Engineer: The target is Immunity protein 50 from Bacillus, or possibly one domain of it.

Target sequence: MRYEALVKEIDSCIEEEIVVKIKDIELTGFANIFPYEIKIGGIYPVELSLWFLDDFAIDIQDSQEKQITKLGEGFKYEFKGLLTSDGMFDIGIRIEDEILEDYEYLYGKYIKLIVDRINIEFL

Starting minibinder: NDEIYRIERGYYMARLNRVTSIDEKLKRLAKRIALGEYDIETYRARRANRGEADPDSIYVRNPRSDERLRAKELLLADFKAIYEELLAQQ

Backbone model:
């Protein structure tokens, strides 16, 4: 899925650390490759992916909550949202990731994920 | 084989080598070292508590976990070694 991302910050020490705004949501993500010049204040097309260092858990939630919580100083996030009937994870923005394709029996449920980082791919 | 490590190391070294100031290289390496130590520490803590998983949770295996951890460990060691070498040049 393609997003229009406003680049808010580029870290001076860890150049892969980028703060983007998509609609009303700010995310700190990891961008490994810059295929062209990226400027603060620029708007660029991106794809997002979930990145996990280790095995992880999907927790079914009783509450119908969409929430983004940054965990600590790094890239980790707690995401709460709807796993939609078309296999996207809606946390306030709709995230498409192939890792969600195997969990069709969870479609229509609110879930929680702890994600180690969001990868940002500039298109 | 360590493909993840080799690719990421190439990117990090290319970026670091474009920096001419030893003080600026040290500043950037210090932040990468701190982030790497945090990531490995939290990974190890999570593994130590794995047996206490909520039985209502759906557990998902990450087939890249071992290679990703090894890449982080190798990169952390490289950053520390370069940091110490640069300190010795001051």
């Amino acid at each position: 899925m393609r997003y229009e991302a406003l680049v808010k910050e580029i870290d001076s020490c860890i150049e892969e650390e980028i703060v983007v705004k998509i609609k009303d949501i700010e995310l700190t993500g990891f961008a490994n490759i810059f295929p062209y010049e990226i400027k603060i204040g620029g708007i660029y097309p991106v794809e997002l992916s979930l990145w996990f260092l280790d095995d992880f858990a999907i927790d079914i939630q009783d509450s119908q909550e969409k929430q983004i919580t940054k965990l600590g100083e790094g890239f980790k996030y707690e995401f709460k949202g709807l796993l939609t009937s078309d296999g996207m994870f809606d946390i306030g923005i709709r995230i498409e990731d192939e890792i969600l394709e195997d969990y069709e029996y969870l479609y229509g449920k609110y879930i929680k994920l702890i994600v180690d980082r969001i990868n940002i791919e500039f298109l | 084989n360590d493909e993840i490590y080799r690719i990421e190391r190439g990117y990090y070294m290319a970026r670091l080598n474009r920096v001419t100031s030893i003080d600026e290289k040290l500043k950037r390496l210090a932040k990468r070292i701190a982030l790497g130590e945090y990531d490995i520490e939290t990974y190890r803590a999570r593994r130590a508590n794995r047996g206490e998983a909520d039985p209502d949770s759906i557990y998902v295996r990450n087939p890249r976990s071992d290679e990703r951890l090894r890449a982080k460990e190798l990169l952390l060691a490289d950053f520390k070694a370069i940091y110490e070498e640069l300190l010795a040049q001051q």

What is the site like?

Analyst: The target offers acidic loops at Glu15, Glu16, Asp54 and Asp55, an exposed strand through Phe56 and Ile58, and hydrophobic residues such as Ile14 and Leu53. Every structure and binding outcome here is computed, not measured.

Engineer: Each step modifies the incumbent, the best binder so far. Can I order Ser57Gly without worrying about losing binding?

Analyst: No, predicted binding drops. This loop serine hydrogen-bonds to target Asp59, which glycine only grazes. Binder Arg32 and Thr42 also lose packing, so the cause is uncertain.

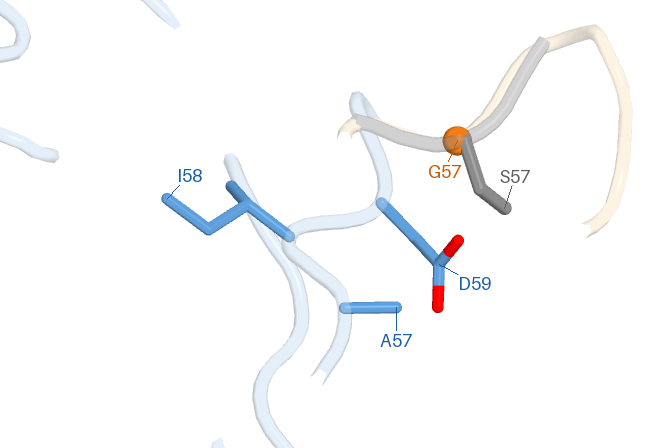
Ser57Gly beside target Ile58 and Asp59, with the old side chain gray, the new orange and target residues blue. Here and below, any dashes link polar atoms that lie close in one sampled model; the text counts only contacts that most of the models share.

Engineer: Does Lys27Arg improve complementarity at the interface?

Analyst: No, modelled binding is unchanged. Packing from helix 2 against target Cys13 fades, while binder Asp39 gains a salt bridge to target Lys76.

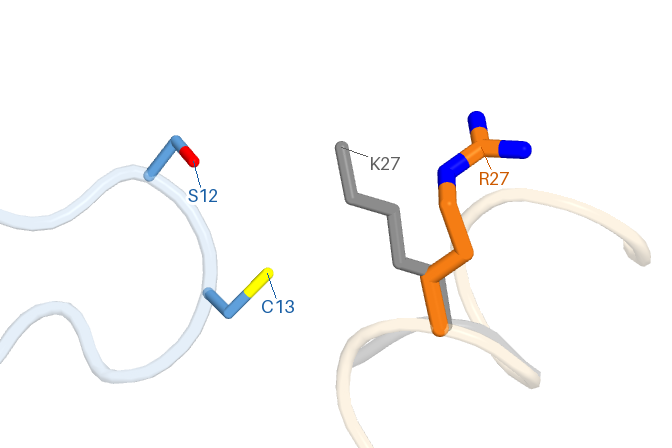
Lys27Arg near target Ser12 and Cys13.

Engineer: Would Arg47Tyr outcompete the incumbent?

Analyst: No, it is expected to lose. The helix 2 arginine pairs with target Asp54, whereas tyrosine finds no lasting partner. Binder Arg50 loses its bridge to that aspartate too, suggesting a cost to leaving the charge unpaired.

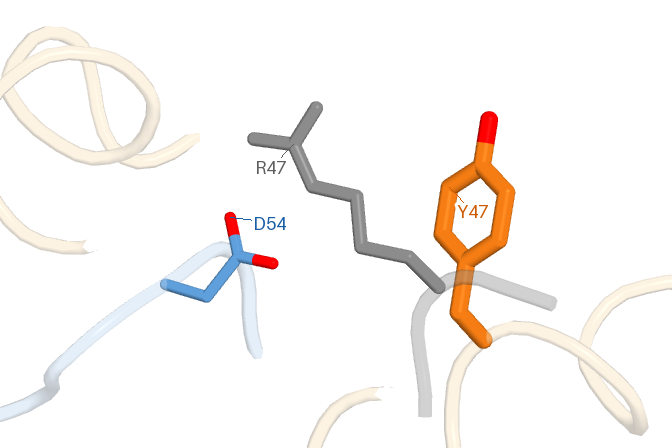
Arg47Tyr with target Asp54.

Engineer: Does binding survive Tyr11Phe intact?

Analyst: Yes, intact in the prediction. Both rings rest on target Asn32 and Ile33 from helix 1, so the hydroxyl seems dispensable.

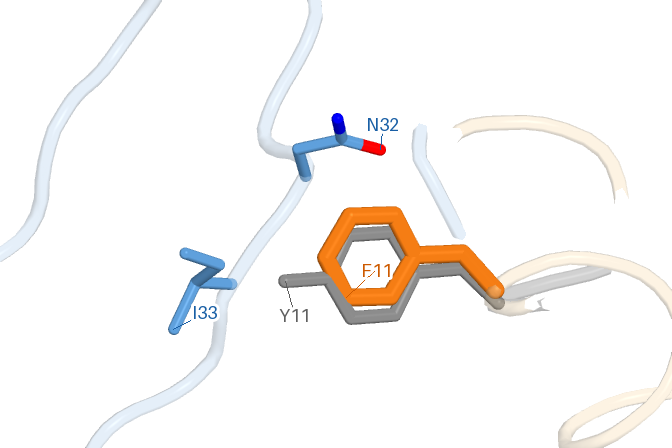
Tyr11Phe beside target Asn32 and Ile33.

Engineer: Is Arg68Gln predicted to bind more strongly?

Analyst: Yes, it is predicted stronger and becomes the incumbent. In helix 3, glutamine keeps arginine's packing against target Trp51 and its hydrogen bond to the target Phe52 backbone, neither of which requires a charge. Binder Asp39 and Thr42 now reach target Leu53, which may outweigh contacts lost earlier in helix 2.

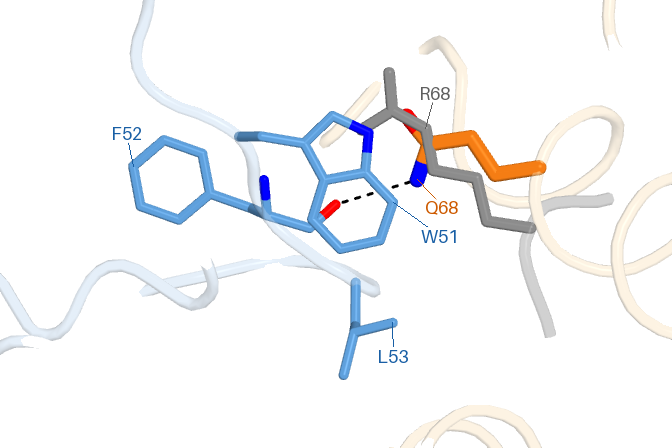
Arg68Gln with target Trp51, Phe52 and Leu53.

Engineer: Can I safely order Tyr11His, Glu24Asp and Arg32Ala together?

Analyst: Yes, binding is expected to hold steady. Histidine still meets target Ile33. In helix 2, position 24 loses a faint touch on target Ser12, and alanine removes a salt bridge to target Glu16, apparently expendable in this combination.

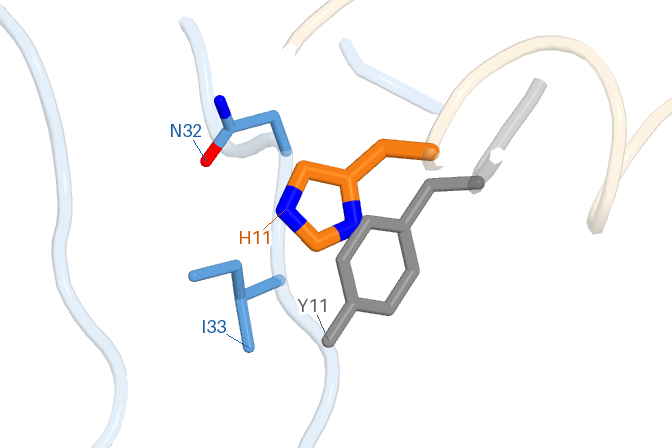
Tyr11His near target Asn32 and Ile33.

Engineer: Does Lys31Ala improve the fit?

Analyst: Yes, computed binding improves, and the replacement is kept. Both residues lie against target Cys13 and Ile14 from helix 2, and binder Gln68 gains a hydrogen bond to the target Leu53 backbone. A methyl group may cover this nonpolar patch without the cost of confining a flexible, charged chain.

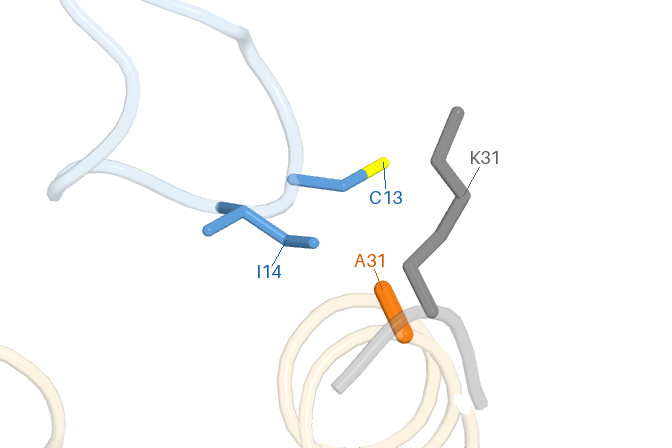
Lys31Ala against target Cys13 and Ile14.

Engineer: Would Pro55Leu, Ser57Gly and Arg61Pro together outcompete the incumbent?

Analyst: Plausibly not; they are modelled as evenly matched. Loop position 55 has no stable contact either way. Glycine gives up the hydrogen bond to target Asp59, and proline the salt bridge to target Asp55. The contacts don't explain why this is tolerated.

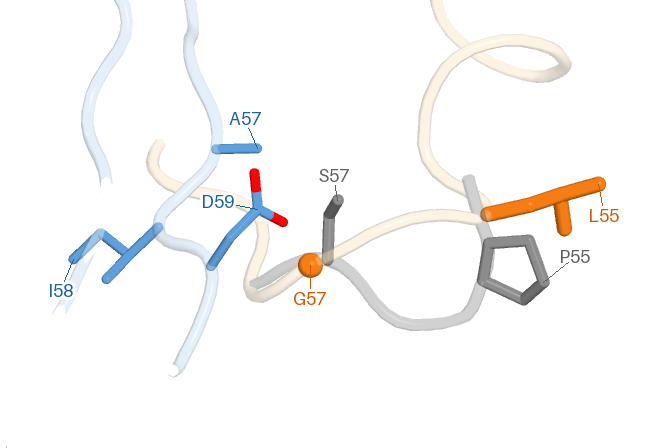
Ser57Gly and Pro55Leu with target Ala57, Ile58 and Asp59.

Engineer: Does binding survive Tyr43Ile, Ile58Met and Ser65Asn?

Analyst: Yes, predicted binding is intact. In helix 2, isoleucine keeps target Leu53 but leaves Asp54. Methionine preserves the binder's strand pairing, shifting its packing from target Ile60 and Leu106 to target Ile58, Tyr103 and Tyr105. In helix 3, asparagine hydrogen-bonds to target Asp55 as well as Asp54. Gains and losses may cancel.

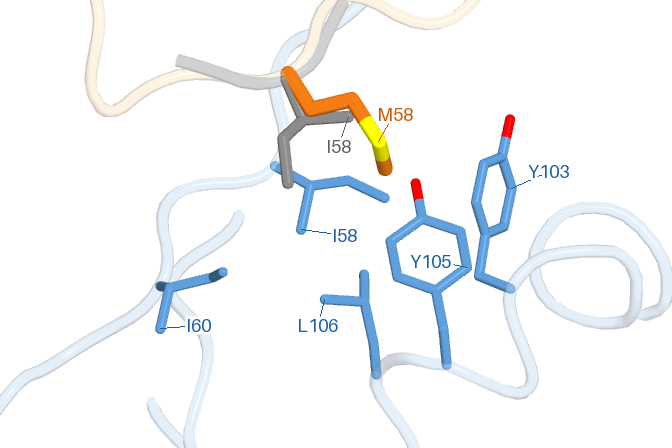
Ile58Met among target Ile58, Ile60, Tyr103, Tyr105 and Leu106.

Engineer: Is Val60Trp predicted to bind more strongly?

Analyst: No, it is predicted weaker. This strand position retains its backbone bond to target Phe56 and its packing there and on target Tyr103, but loses target Ile58. Binder Ile58 and Gln68 also shed contacts, suggesting that the indole is too bulky for valine's place.

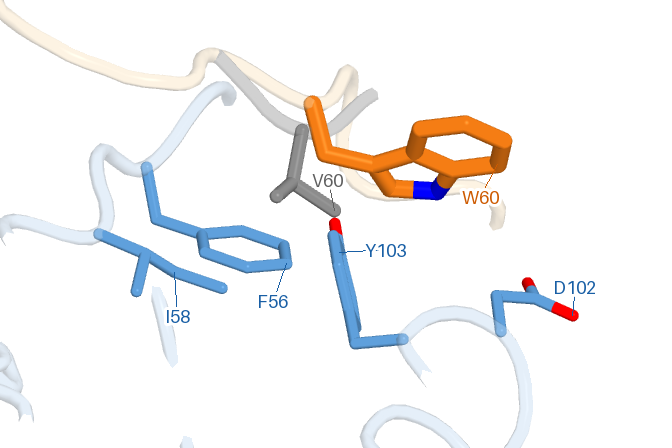
Val60Trp among target Phe56, Ile58 and Tyr103.

Engineer: Can I order Ile58Thr without sacrificing binding?

Analyst: Yes, modelled binding holds. Threonine keeps the strand pairing and target Leu106, and trades target Ile60 for Tyr103 and Tyr105, hydrogen-bonding to the latter. That bond may accommodate its polar hydroxyl.

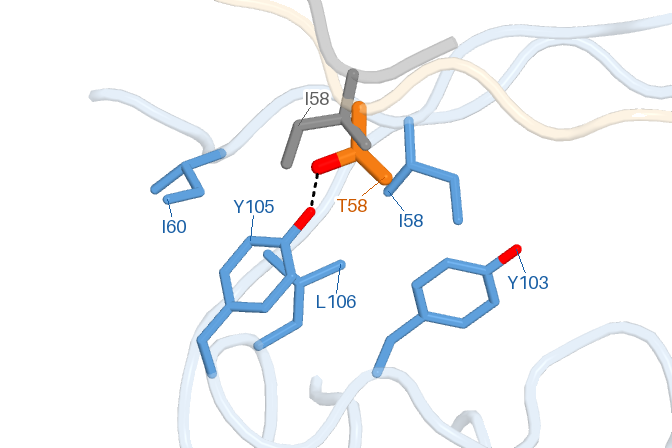
Ile58Thr with target Ile60, Tyr103, Tyr105 and Leu106.

Engineer: Do Ala31Arg, Ile58Val and Arg61Asp improve complementarity?

Analyst: No, computed binding worsens. Arginine keeps alanine's partners, while valine swaps target Ile60 and Leu106 for Tyr103. At binder position 61, a salt bridge to target Asp55 becomes two neighboring negative charges. Repulsion is a plausible cause, though no replacement is isolated.

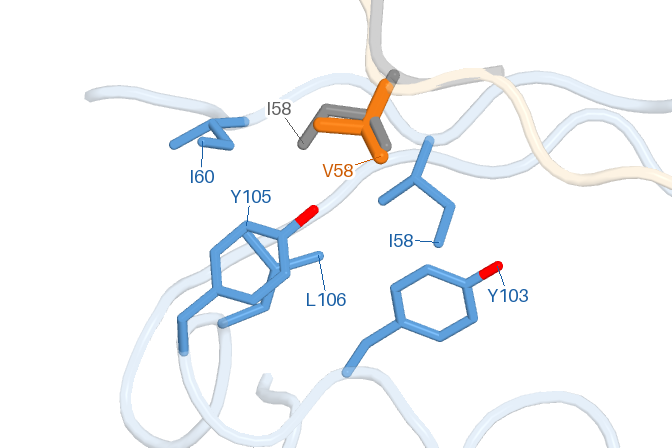
Ile58Val with target Ile60, Tyr103 and Leu106.

Engineer: Would Ala14Arg outcompete the incumbent?

Analyst: Plausibly not; the prediction is a tie. Neither residue at this helix 1 position engages the target consistently.

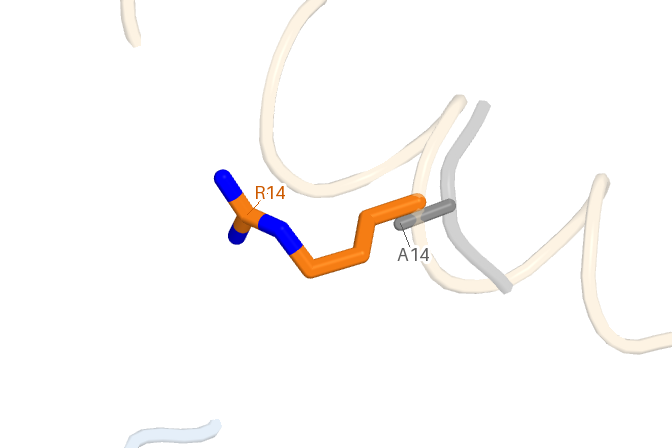
Ala14Arg, with no target residue close enough to draw.

Engineer: Does binding survive Asp39Leu?

Analyst: Yes, it is expected to stay intact. The helix 2 aspartate lies against target Leu53, while leucine merely brushes it, so the added hydrophobic surface seems to go unused.

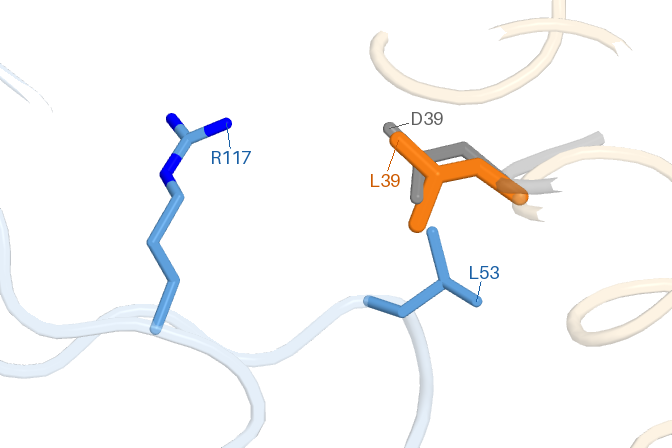
Asp39Leu near target Leu53 and Arg117.

Engineer: Is a variant with Tyr11Ser, Glu41Ala and Ile82Val predicted to bind more strongly?

Analyst: Yes, predicted binding strengthens, and all three carry forward. Serine exchanges ring packing on target Ile33 for a hydrogen bond to the target Asn32 backbone. Positions 41 and 82, in helices 2 and 3, make no lasting contact before or after. Binder Arg32 and Arg46 gain packing, while Gln68 loses its hydrogen bonds to the target backbone. No single replacement can take the credit.

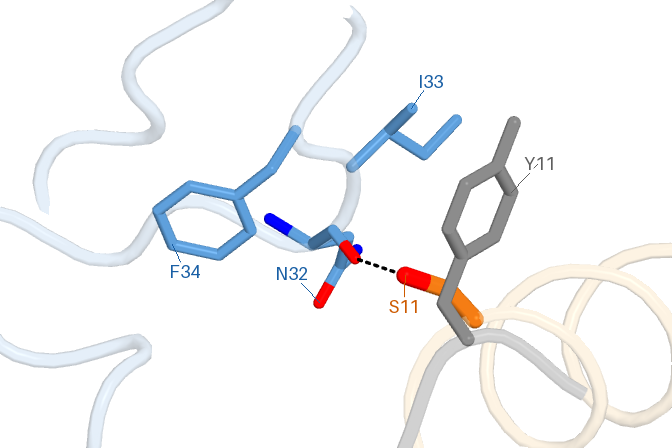
Tyr11Ser beside target Asn32, Ile33 and Phe34.

Engineer: Can I order Ser57Gly on this incumbent without losing binding?

Analyst: Yes, binding is expected to hold. Glycine's backbone now takes over serine's hydrogen bond to target Asp59. Since an earlier combination tolerates losing that bond altogether, the effect seems to depend on the surrounding design.

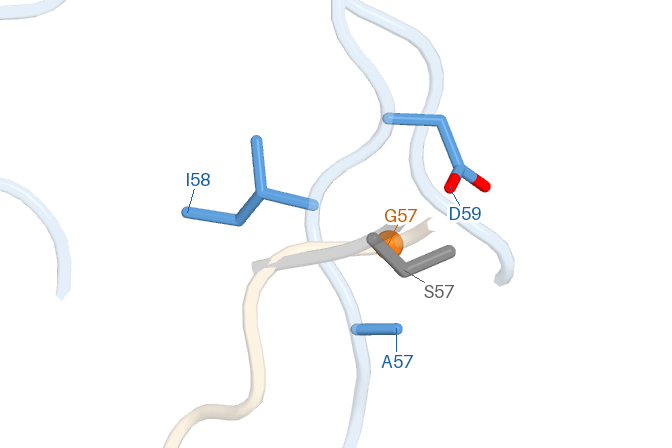
Ser57Gly near target Ala57, Ile58 and Asp59.

Engineer: Does Ser11Trp improve complementarity?

Analyst: No, computed binding is unchanged. Tryptophan gives up the bond to target Asn32 and spreads over target Ile33, Phe34 and Pro35, apparently an even trade.

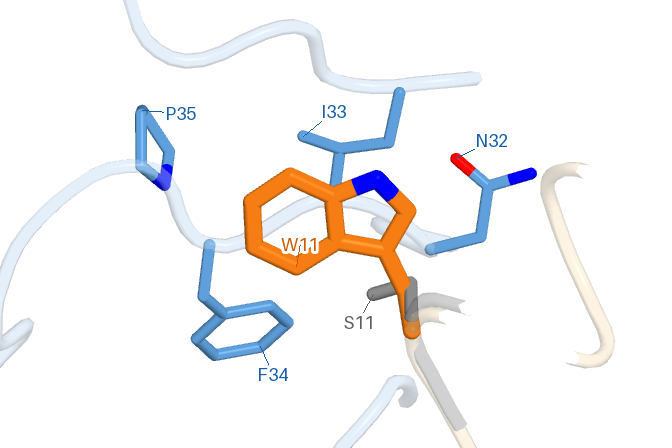
Ser11Trp with target Asn32, Ile33, Phe34 and Pro35.

Engineer: Would Glu8Leu, Arg15Lys and Arg28Met together outcompete the incumbent?

Analyst: No, they are predicted to lose by a wide margin. In helix 1, leucine loosens contact with target Asn32, and lysine keeps the salt bridges to target Glu15 and Glu16 but leaves Phe34. In helix 2, methionine forfeits a bridge to target Glu15 and most contact with Cys13. That may matter, but binder Arg18 gains a bridge to the same glutamate, and the three effects cannot be separated.

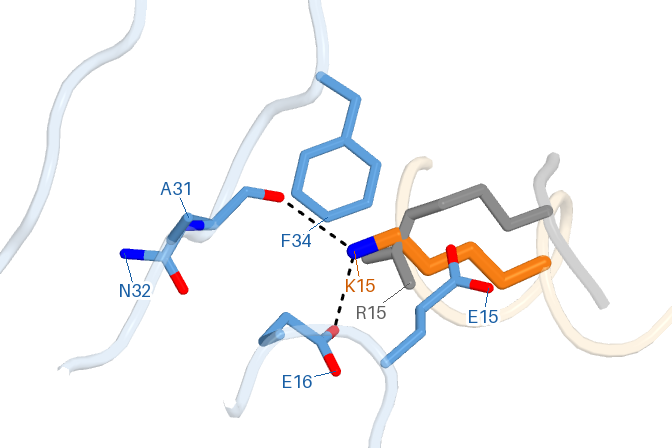
Arg15Lys with target Glu15, Glu16, Asn32 and Phe34.

Engineer: Which design comes out best?

Analyst: The one carrying Tyr11Ser, Lys31Ala, Glu41Ala, Arg68Gln and Ile82Val, predicted to bind far better than the start.

Final sequence: NDEIYRIERGSYMARLNRVTSIDEKLKRLAARIALGEYDIATYRARRANRGEADPDSIYVRNPRSDEQLRAKELLLADFKAVYEELLAQQ

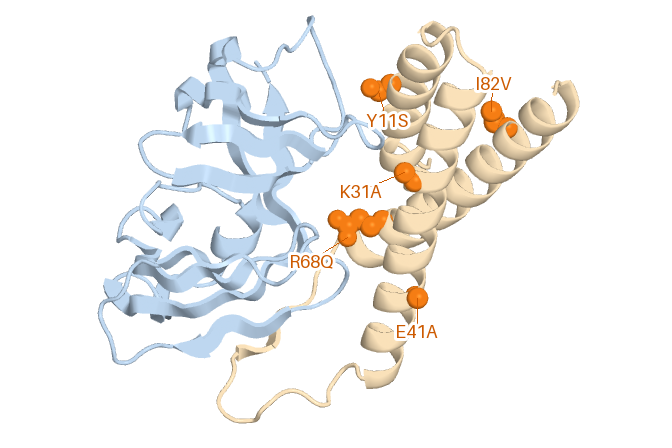
The final complex, target pale blue and binder pale orange, with side chains that differ from the start as orange spheres.

Engineer: What does this target want from a binder?

Analyst: The predictions favor a binder strand whose positions 58 and 60 pair with the backbone of target Ile58 and Phe56. Compact valine suits position 60, while 58 accepts isoleucine, threonine or, in combination, methionine.

They also favor positive charge facing the acidic loops: binder Arg15 and Arg28 at target Glu15, and binder Arg47 and Arg50 around target Asp54, although Arg47 has no persistent contact in the final model. Binder Tyr59, Asn62 and Ser65 add hydrogen bonds to that second loop. Nonpolar Ala31 and Leu35 on the binder cover target Ile14, and neutral Gln68 suits target Trp51. Binder position 11 accepts small polar or aromatic residues.

The predictions discourage tryptophan at binder position 60 and tyrosine at 47. Less certainly, because the replacements come in groups, they argue against an acid at 61 and against changing Glu8, Arg15 and Arg28 together.